# Editing a nanobody against a Gp49-like protein

The target, a phage-derived Gp49-like protein from Bacteroidota, or possibly one domain of it: MNESSDVRKVIIFGEHFWEFYNAQTPKIKERINWTIKLIKTVERVPTKYLKNITGTTLYEMRMISGTNIYRIFCFFDKGKLVVVLNGFQKKSQKTPKNEIKLAEKLQKQYYDEQN

The starting nanobody: QVQLVESGGGLVQAGGSLRLSCAASGRTLRVSHMGWFRQAQGKEREFVATIETLLLNTYYTNSVKGRFTISRDDATNTVYLQMNSLKPEDTAIYYCAARKYSRGFPVDLLDKYDYWGQGTQVTVSS

The predicted pose of the binder on its target:
Amino acid sequence: MNESSDVRKVIIFGEHFWEFYNAQTPKIKERINWTIKLIKTVERVPTKYLKNITGTTLYEMRMISGTNIYRIFCFFDKGKLVVVLNGFQKKSQKTPKNEIKLAEKLQKQYYDEQN
Amino acid sequence: QVQLVESGGGLVQAGGSLRLSCAASGRTLRVSHMGWFRQAQGKEREFVATIETLLLNTYYTNSVKGRFTISRDDATNTVYLQMNSLKPEDTAIYYCAARKYSRGFPVDLLDKYDYWGQGTQVTVSS
Repeated sequence: MNESSDVRKVIIFGEHFWEFYNAQTPKIKERINWTIKLIKTVERVPTKYLKNITGTTLYEMRMISGTNIYRIFCFFDKGKLVVVLNGFQKKSQKTPKNEIKLAEKLQKQYYDEQN
Repeated sequence: QVQLVESGGGLVQAGGSLRLSCAASGRTLRVSHMGWFRQAQGKEREFVATIETLLLNTYYTNSVKGRFTISRDDATNTVYLQMNSLKPEDTAIYYCAARKYSRGFPVDLLDKYDYWGQGTQVTVSS
């Protein structure tokens, strides 16, 4: 069959996710690809992999490889479209605050460019 | 620098098929989309199709949906345009184009494509 069986479309907005992705090892890239495929194909994605950031319209894609923790911020546009914004390896408390602010800025930029 | 080389153009009867190829070389890590524009004699260059290089999302102008299929071979950095059920109105020079991920949306605007091939002629006779 074809991609018409997907339940969601995933797109990348801006340069930050691309820079993050291209810096990862092949193993981590494969994990990211697998998680994105899960989001594209599974109607109800377990919160282990995709969870709303409380108090926002943002979601985080959640991945672990050994002791390394990765997060990719995204949001839903028009129900079935997932817009990927930025990614990072979780290492410190200050980094999560800055990455959330970046994701919010990118989300606003996405909607501003729609108009 | 990114270099794009097209191939596969030619003369075909209406209802026929052609497959265009575009091989990319150079610094391709920042390329987010590769696709095709076309220019008929006396007309402006127009968007045909593009493919996002990481997630493989595809985009088509309305007049080619269902007839043309864009695809990518990651191993060779090559994009293909399979053109089926060709019509005389598809006659044009077809240009491969590539854009950097910093260009944003929308993906079908000519002025957001950074790299261009030389073009390949497609002629569809009735």

The site spanned the target's strand from Lys9 to Ile12, its helix around Trp18, and its C-terminal region around Tyr110. Numbering is sequential along each chain, with no antibody scheme, and residues are the nanobody's unless assigned to the target. Every structure and change in binding described here was computed, not measured.

## N57Q/F105W

Asn57 in CDR2 lay against target Lys9 and hydrogen-bonded to the backbone of target Val10. Phe105 in CDR3 touched target Ile11, Phe13 and Tyr110. Enlarging both was predicted to diminish binding sharply. No reliable pose emerged; a longer amide might miss the backbone bond, but either edit could have been responsible.

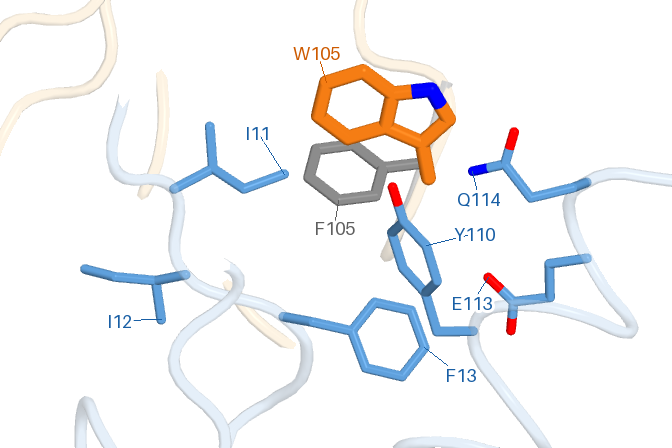
F105W, laid onto the earlier pose near target Ile11, Phe13 and Tyr110, with the old side chain gray, the new orange and the target blue. Each close-up shows one of several predicted models, with close polar atoms joined by dashes; only those that persist from model to model count as bonds in the text.

## V31I/P106R

Val31 in CDR1 grazed target Trp18, and Pro106 in CDR3 had no stable partner. This candidate was predicted to bind better and became the running best. Ile31 still only grazed the ring and Arg106 found no lasting contact, so the contacts left the gain unexplained.

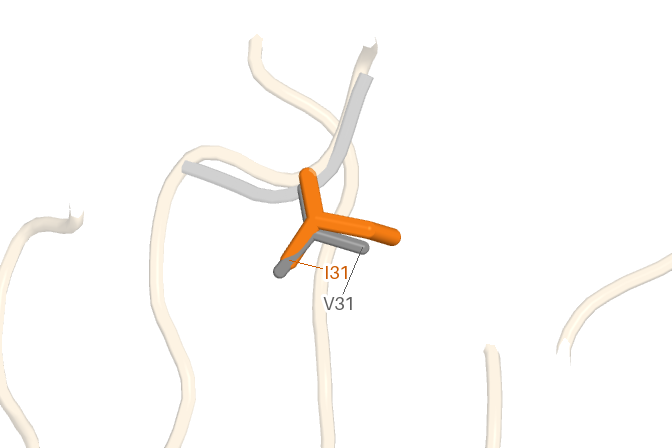
V31I, with no target residue close enough to draw.

## L54F/L56V

In CDR2, Leu54 nestled against target Ile12, Trp18 and Tyr21, while Leu56 made no regular contact. The prediction was for much worse binding. Phe54 additionally reached target Phe17 and Ile36, but Ser32 and Glu52 lost target Trp18, and Tyr101 lost target Glu19. The bulky ring may have wedged its neighbours away, though Val56 was not tested alone.

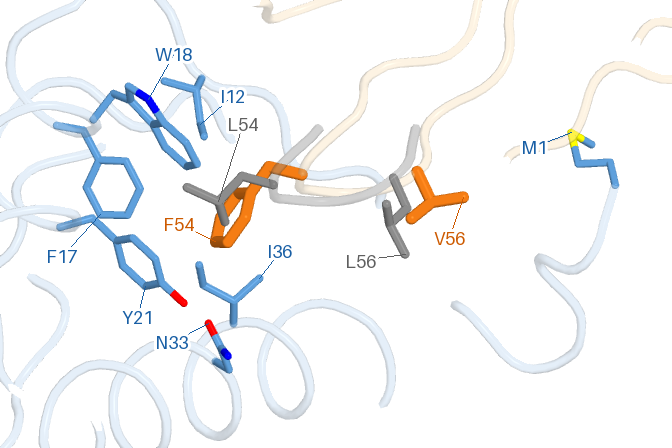
L54F/L56V near target Ile12, Phe17, Trp18, Tyr21 and Ile36.

## N57L/S102N

Asn57 bonded to the target strand, whereas Ser102 in CDR3 had no consistent partner. Predicted binding fell steeply, and the complex could not be placed with confidence. Leucine's side chain cannot hydrogen-bond, a plausible cause, although Asn102 may have contributed.

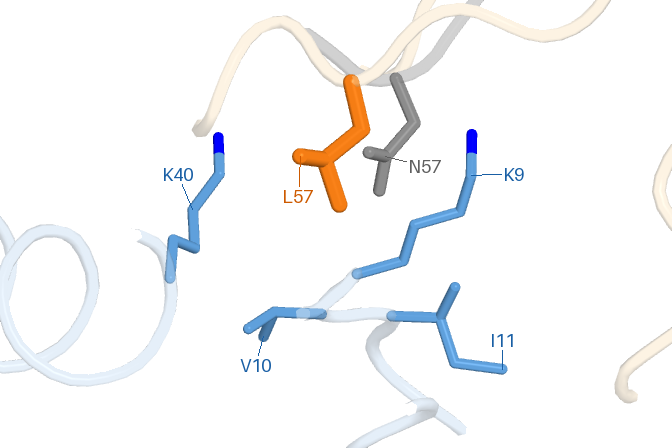
N57L near target Lys9, Val10, Ile11 and Lys40.

## I31Q/Y101S

Ile31 brushed target Trp18, and Tyr101 in CDR3 lay across target Glu15, Trp18 and Glu19. The candidate was predicted to bind far worse, with no dependable pose. Removing the ring that covered the helix seemed the likelier cause, but the edits were not separated.

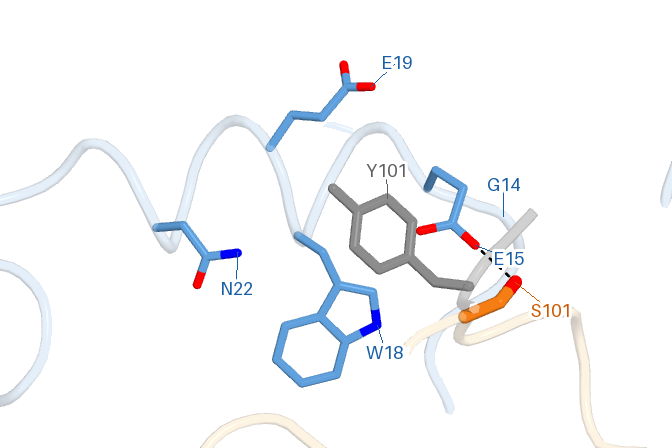
Y101S near target Glu15, Trp18 and Glu19.

## L29E

Leu29 in CDR1 rested on target Asn22 and bonded to it through its own backbone. Glutamate was predicted to boost binding and joined the running best. The backbone bond stayed and the packing went. Perhaps this position suited a side chain more comfortable in water.

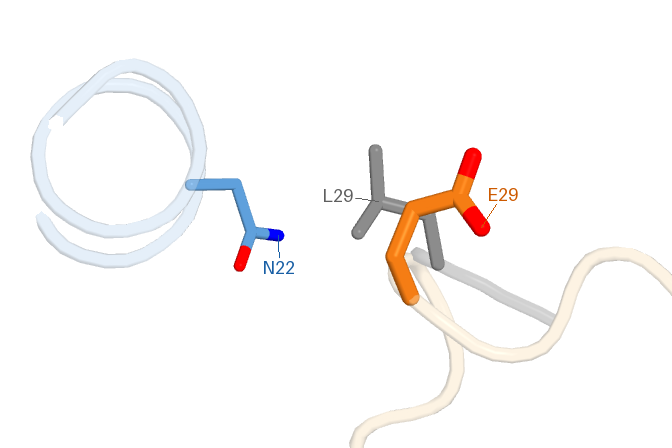
L29E beside target Asn22.

## L55G

Leu55 in CDR2 sat among target Val10, Ile11, Ile12 and Ile36. Removing its side chain was predicted to diminish binding greatly. No convincing pose remained, suggesting that the leucine anchored the loop in this hydrophobic patch.

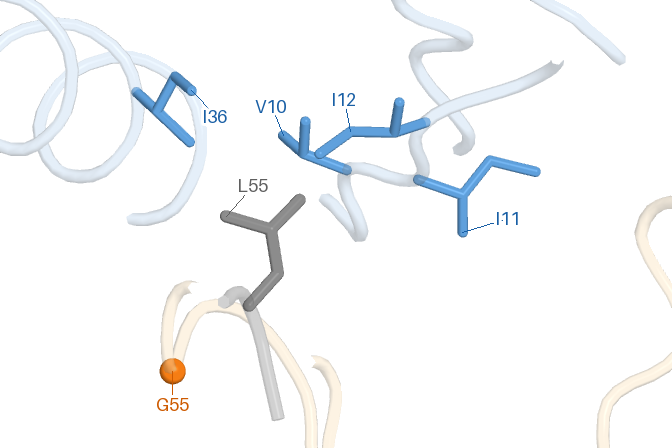
L55G near target Val10, Ile11, Ile12 and Ile36.

## F105E

Phe105 now touched target Phe13, Tyr110 and Glu113. Glutamate left predicted binding about the same and was not kept. It retained target Phe13 and hydrogen-bonded to the backbone of target Gly14, possibly offsetting the lost packing.

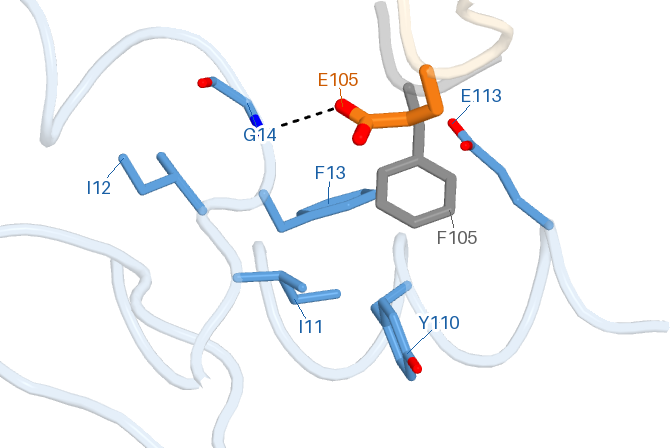
F105E near target Phe13, Gly14, Tyr110 and Glu113.

## F105Y

Tyrosine added a hydroxyl to the same ring, beside target Phe13, Tyr110 and Glu113. Predicted binding hardly moved, so Phe105 stayed. Tyr105 lay against target Tyr110 and Gln114, apparently an even exchange.

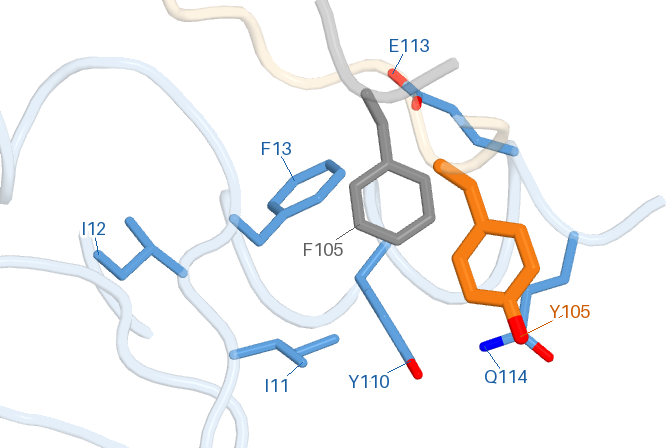
F105Y near target Phe13, Tyr110, Glu113 and Gln114.

## E52M

Glu52 in CDR2 pressed against target Trp18. With methionine, the nanobody was predicted to bind much worse. Met52 touched the same ring, so contacts did not account for the drop; the carboxylate may have helped organize the nanobody's own loops.

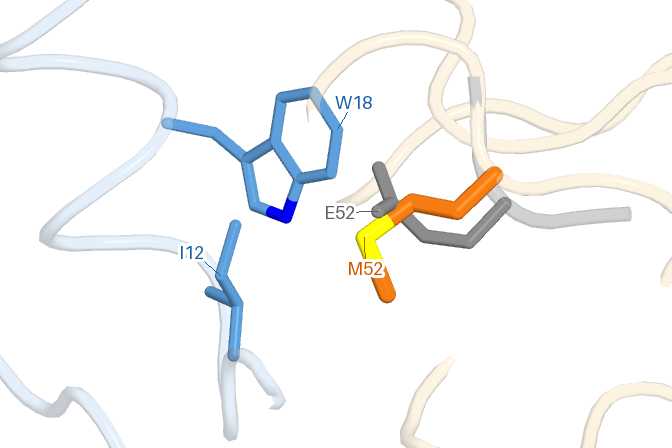
E52M near target Ile12 and Trp18.

## R30Y/I31K

Arg30 in CDR1 had initially formed a salt bridge with target Glu19 but no longer held it steadily, and Ile31 skimmed target Trp18. Together the edits were predicted to diminish binding severely. Tyr30 found no firm partner and Lys31 still skimmed the ring, leaving the cause unclear.

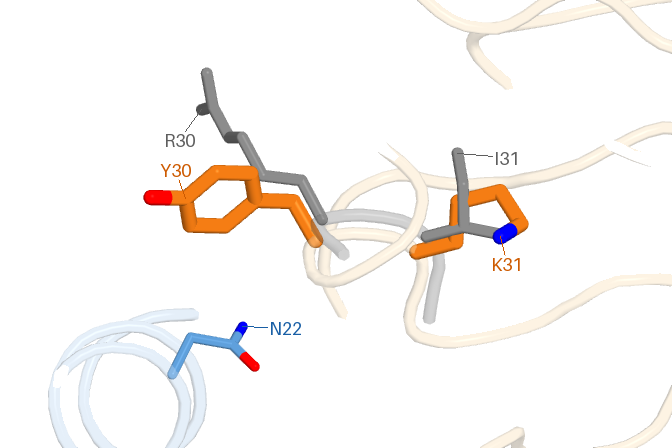
R30Y/I31K near target Asn22.

## L56G/F105R

Leu56 had no steady partner, while Phe105 met target Phe13, Tyr110 and Glu113. The pair was predicted to boost binding and was carried forward. Gly56 just brushed target Met1. Arg105 kept the old partners, added target Asn115, and hydrogen-bonded to target Tyr110 and to the backbones of target Tyr110 and Glu113. Its own backbone also bonded to target Glu113. Arginine's long stem and hydrogen-bonding tip plausibly suited this region, although the glycine could share the credit.

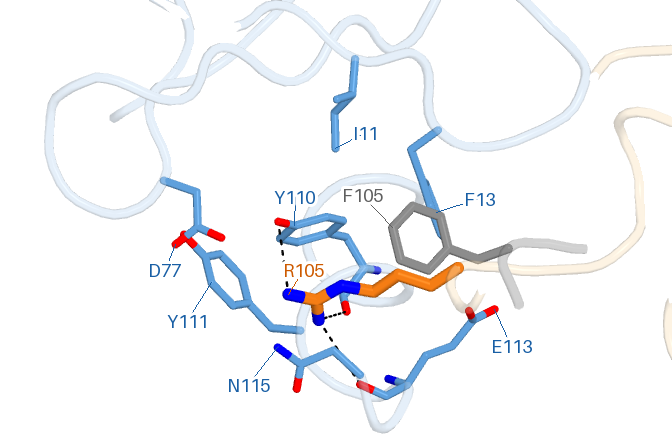
F105R near target Phe13, Tyr110, Glu113 and Asn115.

## S32W/E52T

Ser32 in CDR1 and Glu52 both touched target Trp18. This candidate was predicted to bind far worse, and no trustworthy pose was found. Tryptophan may have crowded a space sized for serine, or losing the glutamate may again have been costly.

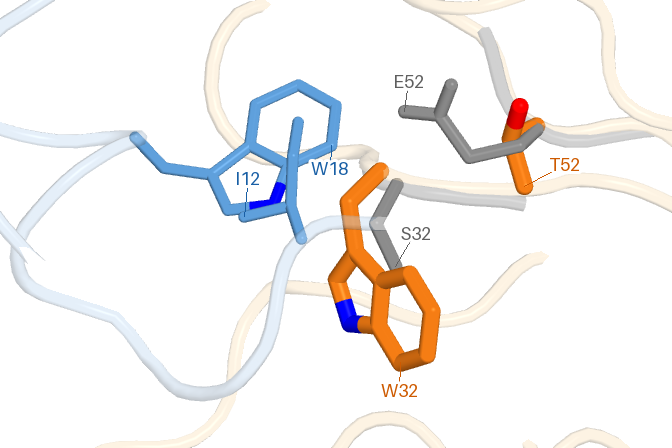
S32W/E52T, laid onto the earlier pose near target Ile12 and Trp18.

## Y59H/Y101H

Tyr59 in CDR2 leaned on target Lys9, and Tyr101 covered the target helix. Histidines at both made little predicted difference and were not adopted. His59 let go of the lysine, His101 kept the tyrosine's partners, and Ser102 gained target Glu15. A smaller ring seemed sufficient at 101.

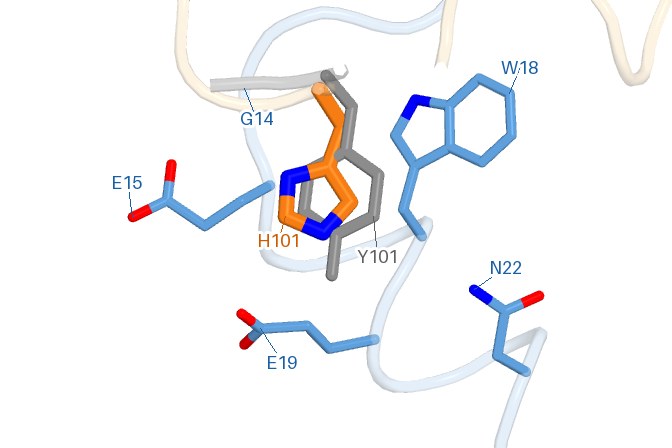
Y101H near target Glu15, Trp18 and Glu19.

## L54V/R105H

Leu54 touched target Ile12, Trp18 and Tyr21, and Arg105 held the target's C-terminal region. Shortening both was predicted to diminish binding heavily. Val54 lost target Ile12, while His105 met target Phe13, Tyr110 and Gln114 without the arginine's hydrogen bonds. A new backbone bond between Ser102 and target Gly14 apparently could not compensate, and either loss may have mattered.

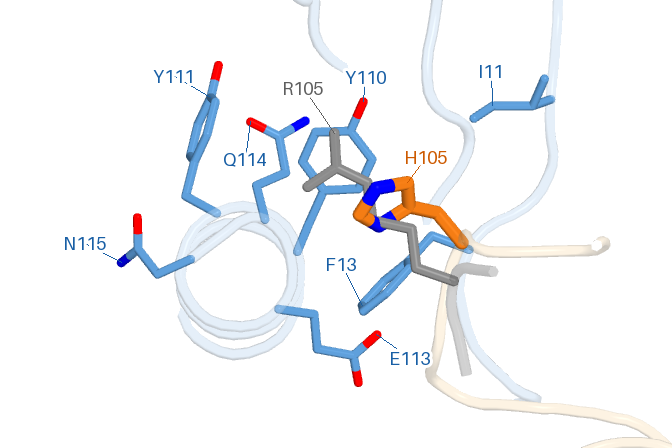
R105H near target Phe13, Tyr110, Glu113 and Gln114.

## T53V/R106Y

Thr53 in CDR2 lightly touched target Trp18, and Arg106 by now rested on target Asn115. Predicted binding was essentially unchanged, and the running best stood. Val53 settled against target Trp18, while Tyr106 contacted target Glu113, Gln114 and Asn115 and bonded to the glutamate's backbone. However, Leu54 lost target Ile12 and Arg105 lost part of its hydrogen bonding, so gains and losses may have cancelled.

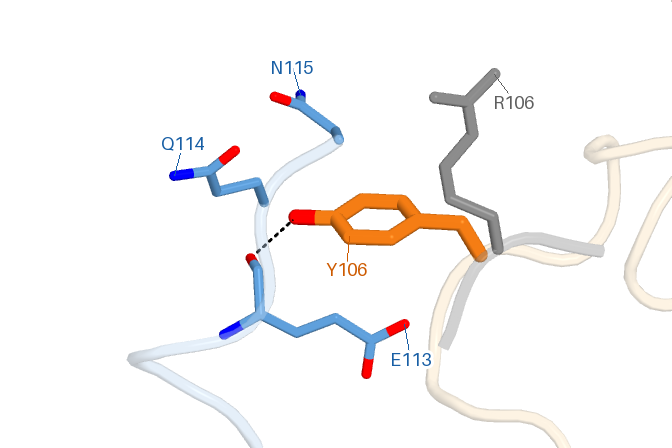
R106Y near target Glu113, Gln114 and Asn115.

## Y101F/G104I

Tyr101 spanned target Glu15, Trp18 and Glu19, and Gly104 in CDR3 grazed target Glu113. The candidate was predicted to bind about equally well and was not retained. Phe101 exchanged target Glu19 for Ile12, and Ile104 made only glancing contacts. Ser32 and Glu52 left target Trp18, but Glu29 moved its backbone bond there, Leu54 gained target Phe17, and Ser102 bonded to target Gly14. The interface seemed to have shifted without net benefit.

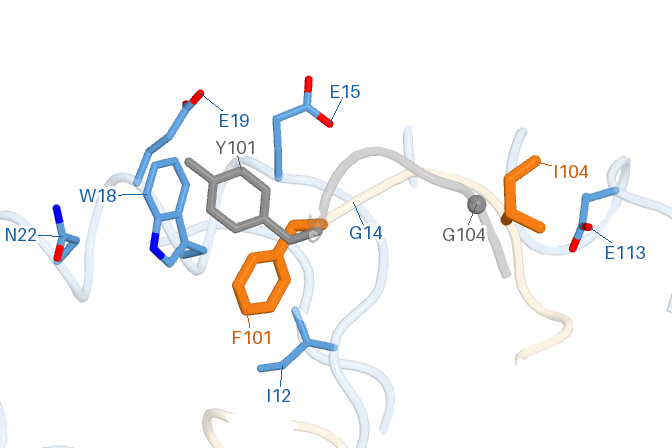
Y101F/G104I near target Ile12, Glu15, Trp18, Glu19 and Glu113.

## What the target wants

The best design carried L29E/V31I/L56G/F105R/P106R and was predicted to bind far better than the start, with a confidently modelled interface.

Its sequence: QVQLVESGGGLVQAGGSLRLSCAASGRTERISHMGWFRQAQGKEREFVATIETLLGNTYYTNSVKGRFTISRDDATNTVYLQMNSLKPEDTAIYYCAARKYSRGRRVDLLDKYDYWGQGTQVTVSS

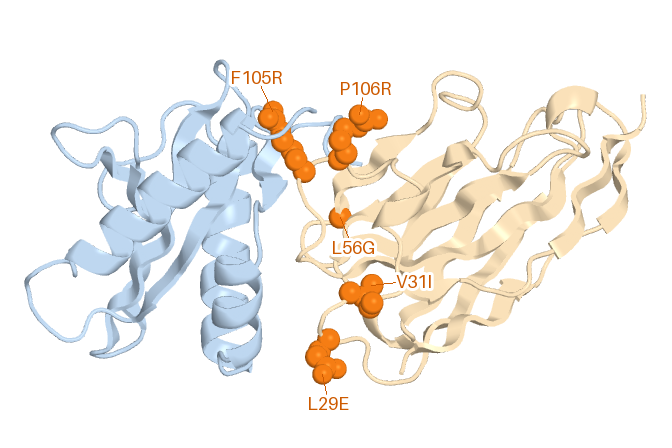
The final complex, with the target pale blue, the nanobody pale orange and side chains differing from the start as orange spheres.

The predictions favored a hydrophobic centre: Leu55 against the target's strand and Ile36, and Leu54 against target Ile12, Trp18 and Tyr21. Around target Trp18 they favored a small Ser32, Glu52, and a ring at 101, where tyrosine, histidine and phenylalanine all appeared workable. Asn57 supplied a hydrogen bond to the strand's backbone.

At the edges, the predictions favored glutamate over leucine at 29 and, together with Gly56, an arginine at 105 that could both pack and hydrogen-bond near target Tyr110. Ile31 and Arg106 helped as a pair.

The clearest things to avoid were glycine at 55 and methionine at 52. Resizing Leu54, replacing Asn57, enlarging Ser32, putting serine at 101 and putting a polar side chain at 31 also looked risky, though each was tried only alongside another edit. Extra contacts often came at a neighbour's expense and did not by themselves improve predicted binding.